Designing a minibinder against a bacterial JAB1/MPN/MOV34 domain

The binder covers a patch of short helices and loops on a bacterial JAB1/MPN/MOV34 metalloenzyme domain-containing protein, where hydrophobic side chains lie among charged ones. The starting design, a 91-residue minibinder, meets this surface with a four-stranded sheet and adjoining loops. Every structure here is a prediction, and every outcome is inferred from those structures rather than measured.

Target sequence: MVTLTDAVWQEIVAHAEATYPEECCGVVIARSGKEEAIRITNIQNLLHARDPETFPRTARTAYSMRYEEVAPLLEEAYRGTVKLVAFYHSHPEHDAYFSAEDRAAAAGWLDDPNYAAAAQVVVSVRDGRVVDAKAFLWNAEHSDFEPVPLVVGQS

Starting binder: MNRKILKEIRLKRSRSRSLRYENDDGDKLTVYPQFSGSSKKPHVIVEVTSDDGYDVYVISLDEFVELAEENDDALDVDEILEALYDYVKKQ

In silico complex, binder last:
């Protein structure tokens, strides 16, 4: 089970709807018991423009987090000063599922125990509105990301 | 490549999974391997933030290794990253 506070959920919704029709991405952290959603810049369009052979998709169907913004959070998690609660991204005009490409991208990070423990939250946005969300957790026994209940609100 | 430098690279990568460098002008590099699972060609992403704004470069792993080999007398990782910055600015 993955639980997000109402404030964090509302921020994820706002971010996804503001970024529509492109994918948004971000990180949910907990610092001293207080949960916060941090928007991360999606640099997919810059990567696509720079090297379209390596990065054939635009931000309409893909995301890549600006690592300069993520790296400090990873360092804080390593030091134990924040907890990585979740990574999120949006799927404009598609269902909230964790694709083979999402799994492949996450696989490169699974040797980081803080990353592996964090939930993956996918948000579906249709016609500019969030209509669904799903959460996934890494299950080391099955070597796969598995769907888990997503609960919004109370504590 | 110098064993001291290789150890420094490995340590920095395990803490933040990137190499970071800032020059005297305040220009910042964040260098990390491509984490996407779809590419069959190993790549390195170089993010640059300067007074002129933000940009991103993609180089092959072979290009990165060749650059490091051309700077085999480097005293630390920062000298290699300075050379990398000079290299990517030509793109």
């Amino acid at each position: 089970m993955v639980t997000l506070t109402d404030a964090v959920w509302q921020e994820i919704v706002a971010h996804a709807e503001a970024t529509y029709p492109e994918e948004c991405c971000g990180v949910v952290i907990a610092r001293s018991g207080k949960e916060e959603a941090i928007r991360i810049t999606n640099i997919q369009n810059l990567l696509h423009a720079r090297d379209p052979e390596t990065f054939p998709r635009t931000a309409r169907t893909a995301y890549s987090m600006r690592y300069e913004e993520v790296a400090p959070l990873l360092e804080e998690a390593y030091r134990g000063t924040v907890k990585l609660v979740a990574f999120y991204h949006s799927h404009p005009e598609h269902d909230a599922y964790f694709s083979a490409e999402d799994r492949a991208a996450a696989a490169g990070w699974l040797d980081d125990p803080n990353y592996a423990a964090a939930a993956q939250v996918v948000v579906s946005v249709r016609d500019g509105r969030v209509v669904d969300a799903k959460a996934f957790l890494w299950n080391a026994e099955h070597s796969d990301f598995e769907p888990v209940p997503l609960v919004v609100g109370q504590s | 490549m110098n064993r001291k430098i290789l150890k420094e690279i490995r340590l920095k990568r395990s803490r933040s999974r990137s190499l970071r460098y800032e020059n005297d002008d305040g220009d910042k590099l964040t260098v990390y391997p491509q984490f996407s699972g779809s590419s069959k060609k190993p790549h390195v992403i170089v993010e640059v933030t300067s007074d002129d704004g933000y940009d991103v470069y993609v180089i092959s792993l072979d290009e990165f290794v060749e650059l490091a080999e051309e700077n085999d007398d480097a005293l630390d990782v920062d000298e290699i990253l300075e050379a990398l910055y000079d290299y990517v600015k030509k793109q």

Each variant makes two swaps in the binder and is compared with the current lead, initially the starting design.

Variant 1 changes serine 16 to leucine and histidine 43 to lysine, and predicted affinity rises. Loop residue 16 gives up contact with the target's Glu75 and only grazes its Tyr67. On the third strand, the histidine rested against the target's Thr54, whereas the lysine forms a salt bridge with its Asp51. That charge pair is a plausible source of the gain, though neither swap is tested alone. Both carry forward into the current lead.

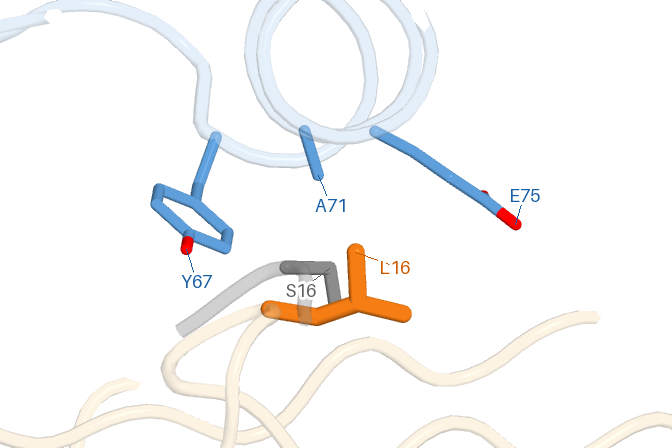
Serine 16 to leucine near the target's Tyr67, Ala71 and Glu75, with the old side chain gray, the new one orange and target residues blue. Here and below, any dashes link polar atoms that lie close in one sampled model; the text goes by what most predictions agree on, which may be fewer bonds.

Variant 2, with threonine 49 to leucine and tyrosine 57 to arginine, is expected to be a weaker binder. The threonine hydrogen-bonded to the target's Arg66 and Glu68, which leucine cannot do with its side chain. The arginine still lies against the target's Arg50, but now puts two positive charges together. Either change could be costly, and neither is kept.

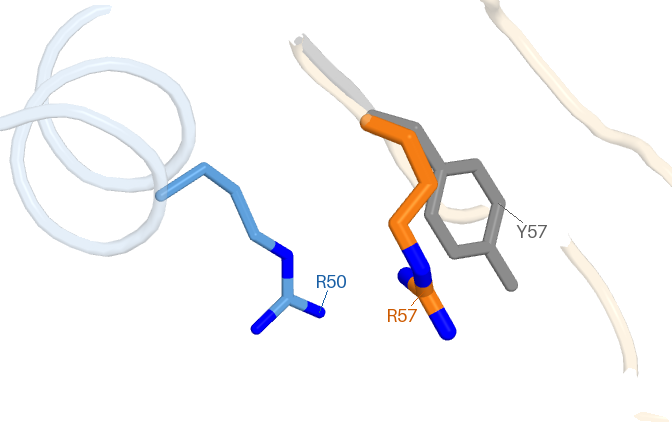
Tyrosine 57 to arginine beside the target's Arg50.

Variant 3 takes leucine 16 to glutamate and glutamate 47 to aspartate, leaving predicted affinity about level and the lead unchanged. Residue 16 still just brushes the target's Tyr67. On the third strand, the binder's Glu47 hydrogen-bonded to the backbone of the target's Tyr67 and Glu68, close to the latter's negative charge. The shorter aspartate loses those bonds but forms a salt bridge with the target's Arg66, perhaps an even trade.

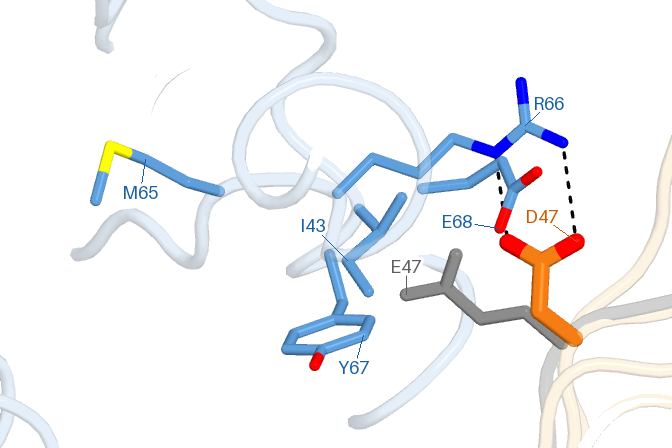
Glutamate 47 to aspartate near the target's Arg66, Tyr67 and Glu68.

In variant 4, lysine 28 to proline with glutamate 47 to leucine is computed to be strongly unfavorable. Leucine touches the target's Arg66 and Glu68 but cannot replace the backbone hydrogen bonds, and the binder settles differently. The lysine had little contact with the target to lose, although proline may strain the binder's second strand.

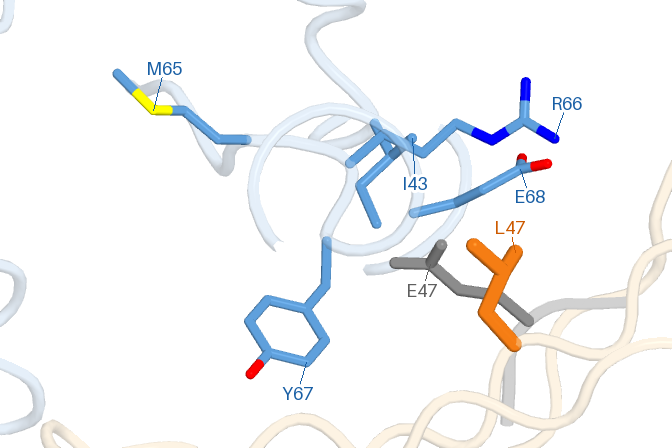
Glutamate 47 to leucine near the target's Arg66, Tyr67 and Glu68.

Variant 5 pairs leucine 16 to tyrosine with serine 18 to alanine, and is expected to bind about as well as the current lead, which stays. The new tyrosine makes a hydrogen bond to the target's Tyr67 that involves the backbone. Alanine leans on that same target residue as serine did, suggesting that the serine's hydroxyl is dispensable.

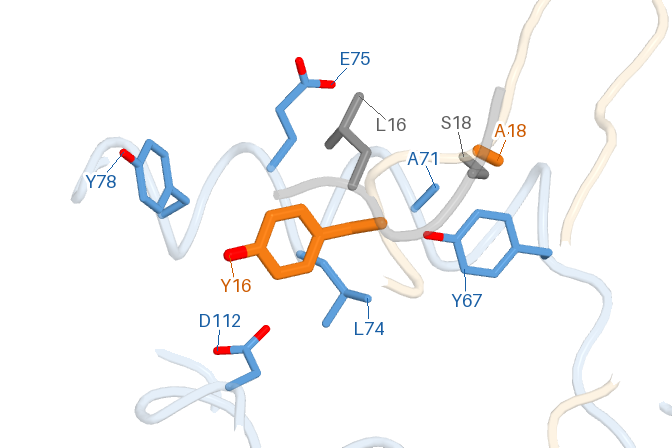
Leucine 16 to tyrosine and serine 18 to alanine, with the target's Tyr67, Leu74 and Glu75.

With threonine 30 to tryptophan and lysine 43 to serine in variant 6, predicted affinity falls. Serine touches the target's Phe55 but gives up the salt bridge to its Asp51. On the second strand, the bulky tryptophan meets the target's Glu68 rather than Tyr67, and the binder moves. The result fits a useful role for the lysine, though crowding by tryptophan could also explain it.

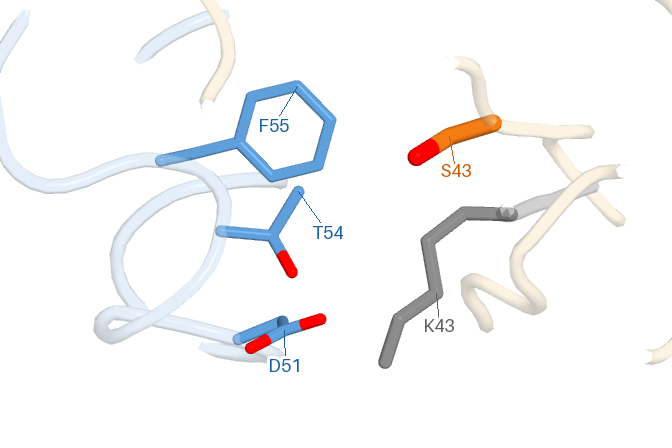
Lysine 43 to serine near the target's Asp51, Thr54 and Phe55.

Variant 7 combines arginine 15 to lysine with glutamate 47 to phenylalanine and is expected to be a far weaker binder. The complex can no longer be modelled reliably. The loop arginine had no lasting contact with the target, so suspicion falls on the phenylalanine, a large nonpolar ring where a carboxylate accepted hydrogen bonds.

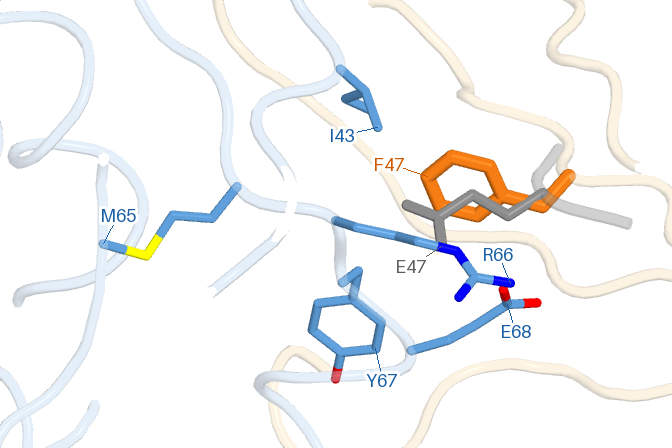
Glutamate 47 to phenylalanine near the target's Arg66, Tyr67 and Glu68.

For variant 8, arginine 17 to phenylalanine and aspartate 55 to glutamate, the change is computed to be unfavorable. The loop arginine lay against the target's Trp109 and paired with its Asp111, while phenylalanine only skims its Tyr67. On the fourth strand, glutamate fails to keep the aspartate's salt bridge to the target's Arg50. The binder repositions, and the lost charge pairs probably contribute to the decline.

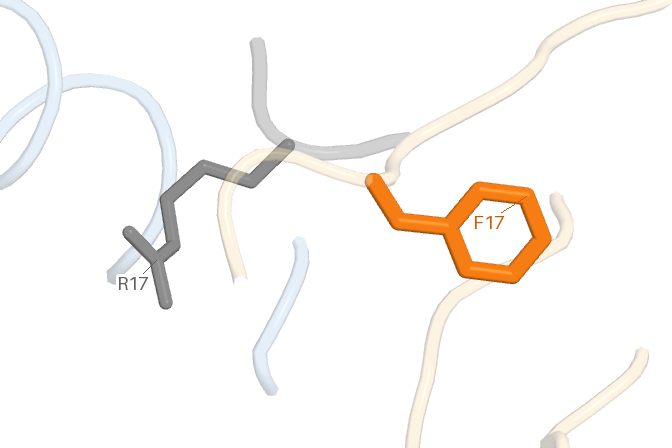
Arginine 17 to phenylalanine, with the old binder laid onto the new pose and no target residue close enough to draw.

Variant 9 brings together serine 18 to alanine and glutamate 47 to aspartate, with no appreciable change in predicted affinity. Alanine again keeps contact with the target's Tyr67, and aspartate again exchanges backbone hydrogen bonds for a salt bridge to its Arg66. Both swaps appear tolerated, but neither is adopted.

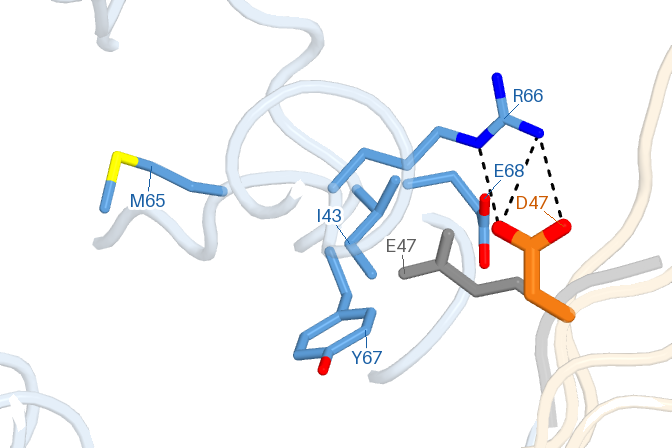
Glutamate 47 to aspartate beside the target's Arg66, Tyr67 and Glu68.

Variant 10 changes threonine 49 to tryptophan and valine 58 to arginine. Predicted affinity falls sharply, and no dependable binding arrangement emerges. Tryptophan replaces a small hydrogen-bonding partner of the target's Arg66 and Glu68. The valine, on the fourth strand, sat against the target's Asp51 and Phe55, where a long, charged arginine may not fit.

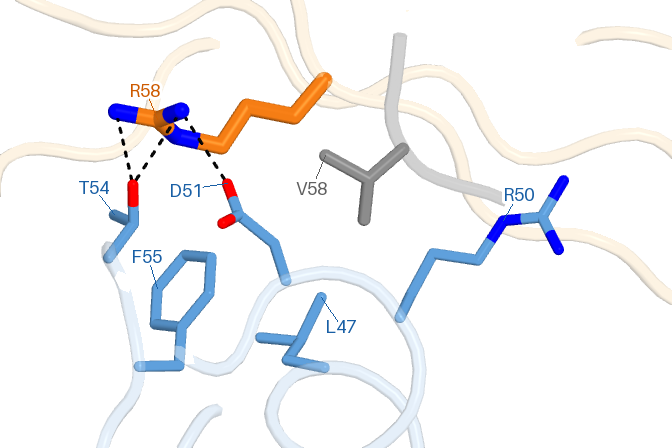
Valine 58 to arginine near the target's Arg50, Asp51 and Phe55.

Arginine 15 to glutamate and serine 39 to threonine, in variant 11, are computed to be roughly neutral and are not retained. Residue 15 has no persistent target partner with either charge. Residue 39, also in a loop, loses its contact with the target's Thr54 at no evident cost.

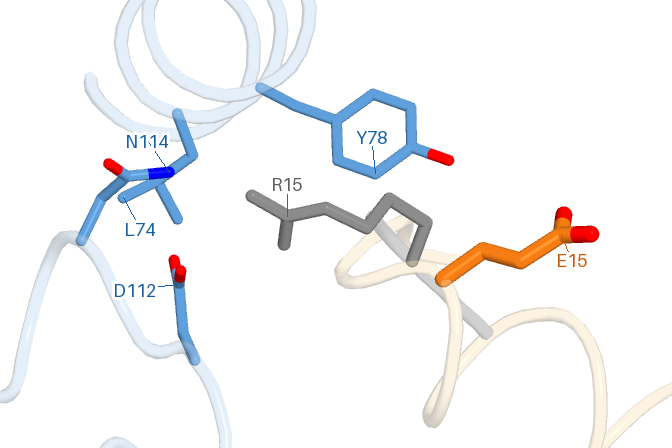
Arginine 15 to glutamate near the target's Leu74, Tyr78 and Asp112.

Variant 12, lysine 28 to asparagine with valine 56 to glutamate, is expected to be a much weaker binder. Its placement on the target becomes uncertain. The lysine was marginal to the interface, but the valine nestled against the target's Leu46 and Leu47 and made a backbone hydrogen bond with its Arg50. Forcing a charge against those leucines is the likelier problem.

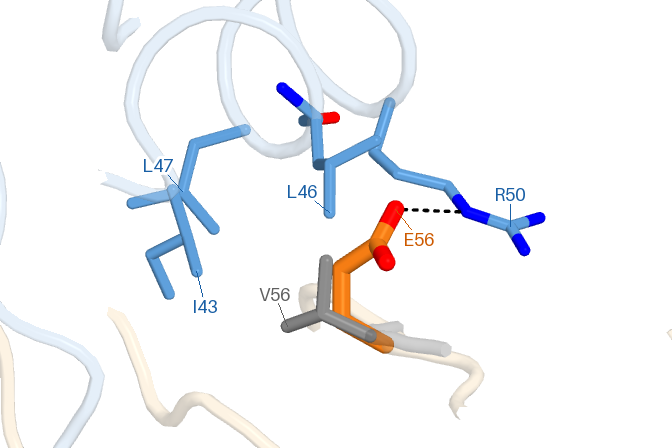
Valine 56 to glutamate near the target's Leu46, Leu47 and Arg50.

In variant 13, lysine 40 to glutamate and glutamate 47 to lysine send predicted affinity steeply down. No convincing complex is modelled. Loop residue 40 had no regular target contact. A lysine at 47, however, cannot accept hydrogen bonds from the target's backbone and would probably be repelled by its Arg66.

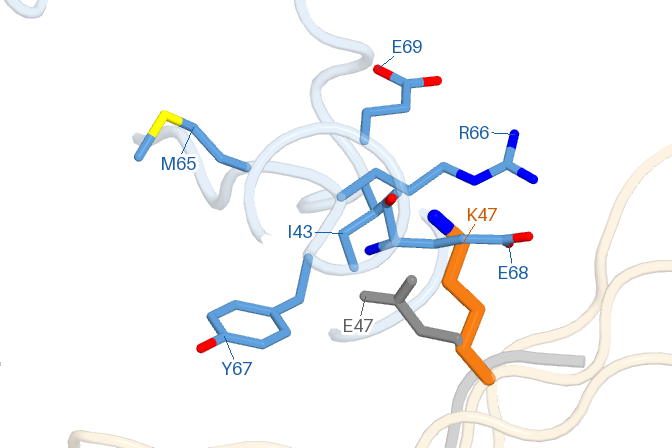
Glutamate 47 to lysine, laid onto the earlier design's pose, near the target's Arg66, Tyr67 and Glu68.

Variant 14 takes phenylalanine 35 to methionine and tyrosine 54 to leucine, and the pair is computed to be favorable. The flexible methionine preserves the loop's contacts with the target's Tyr67 and Trp109, and adds contact and a backbone-to-backbone hydrogen bond with its Gly108. On the fourth strand, leucine lets go of the target's Ile43 but stays against its Leu46 and Arg66. Elsewhere, the binder's Arg15 pairs with the target's Glu75, and the binder's Leu16 reaches the target's Leu74. The slimmer side chains may allow a closer fit, though their effects cannot be separated. This becomes the current lead.

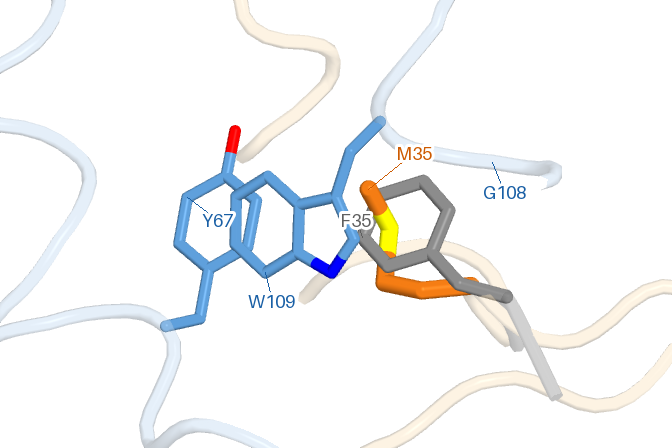
Phenylalanine 35 to methionine beside the target's Tyr67, Gly108 and Trp109.

Variant 15 introduces leucine 16 to glutamate and glutamate 47 to glutamine, and is expected to be a weaker binder. Residue 16 loses the contacts with the target's Tyr67 and Leu74 that it has in this lead. Glutamine hydrogen-bonds to the target's Arg66 and Glu68, but lacks the glutamate's salt bridge to that arginine and its backbone bond to the target's Tyr67. Both losses may matter.

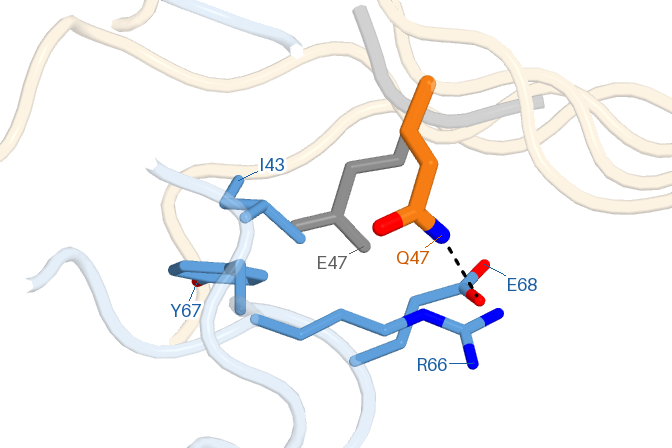
Glutamate 47 to glutamine near the target's Arg66, Tyr67 and Glu68.

Variant 16, glutamate 47 to methionine with valine 58 to tyrosine, is computed to be highly unfavorable. The binder finds no trustworthy position on the target. Methionine removes the carboxylate that engaged the target's Arg66 and nearby backbone, while tyrosine may overfill the space beside its Asp51 and Phe55.

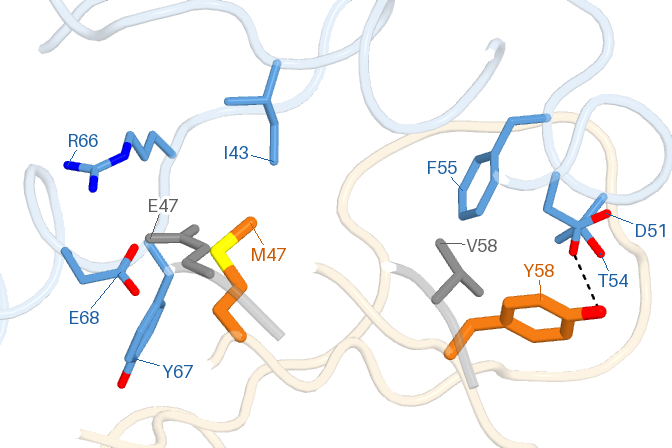
Glutamate 47 to methionine and valine 58 to tyrosine, with the target's Asp51, Phe55, Arg66 and Tyr67.

The best design overall is variant 14, expected to be a stronger binder than the start, with a confidently modelled interface. It carries serine 16 to leucine, phenylalanine 35 to methionine, histidine 43 to lysine and tyrosine 54 to leucine.

Final binder: MNRKILKEIRLKRSRLRSLRYENDDGDKLTVYPQMSGSSKKPKVIVEVTSDDGLDVYVISLDEFVELAEENDDALDVDEILEALYDYVKKQ

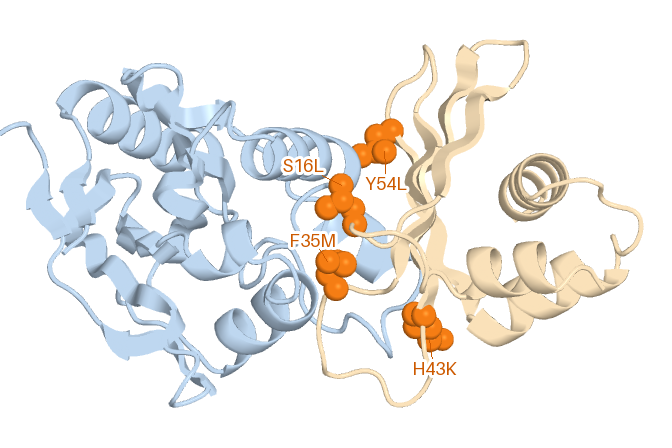
The whole final complex, with the target pale blue, the binder pale orange and the side chains that differ from the start as orange spheres.

Bearing in mind that every swap was tested in a pair, the predictions favor an acidic side chain at binder position 47, facing the target's Arg66 and the adjacent backbone. Glutamate and aspartate fare alike, whereas every variant with a neutral or positive residue there does worse. They also favor compact hydrophobic residues at binder positions 54, 56 and 58, along the target's Leu46, Leu47 and Phe55, and a methionine at binder position 35, between the target's Tyr67 and Trp109.

Around this core, the favored design sets the binder's Lys43 against the target's Asp51 and the binder's Arg17 against the target's Asp111, and keeps a small hydrogen-bonding threonine at 49. Binder position 18 accepts serine or alanine, while 15 and 16 look tolerant only before they gain their contacts with the target's Glu75 and Leu74. The predictions argue against extra bulk at binder positions 30, 49 and 58, a charge at 56, and a positive residue at 57 beside the target's Arg50.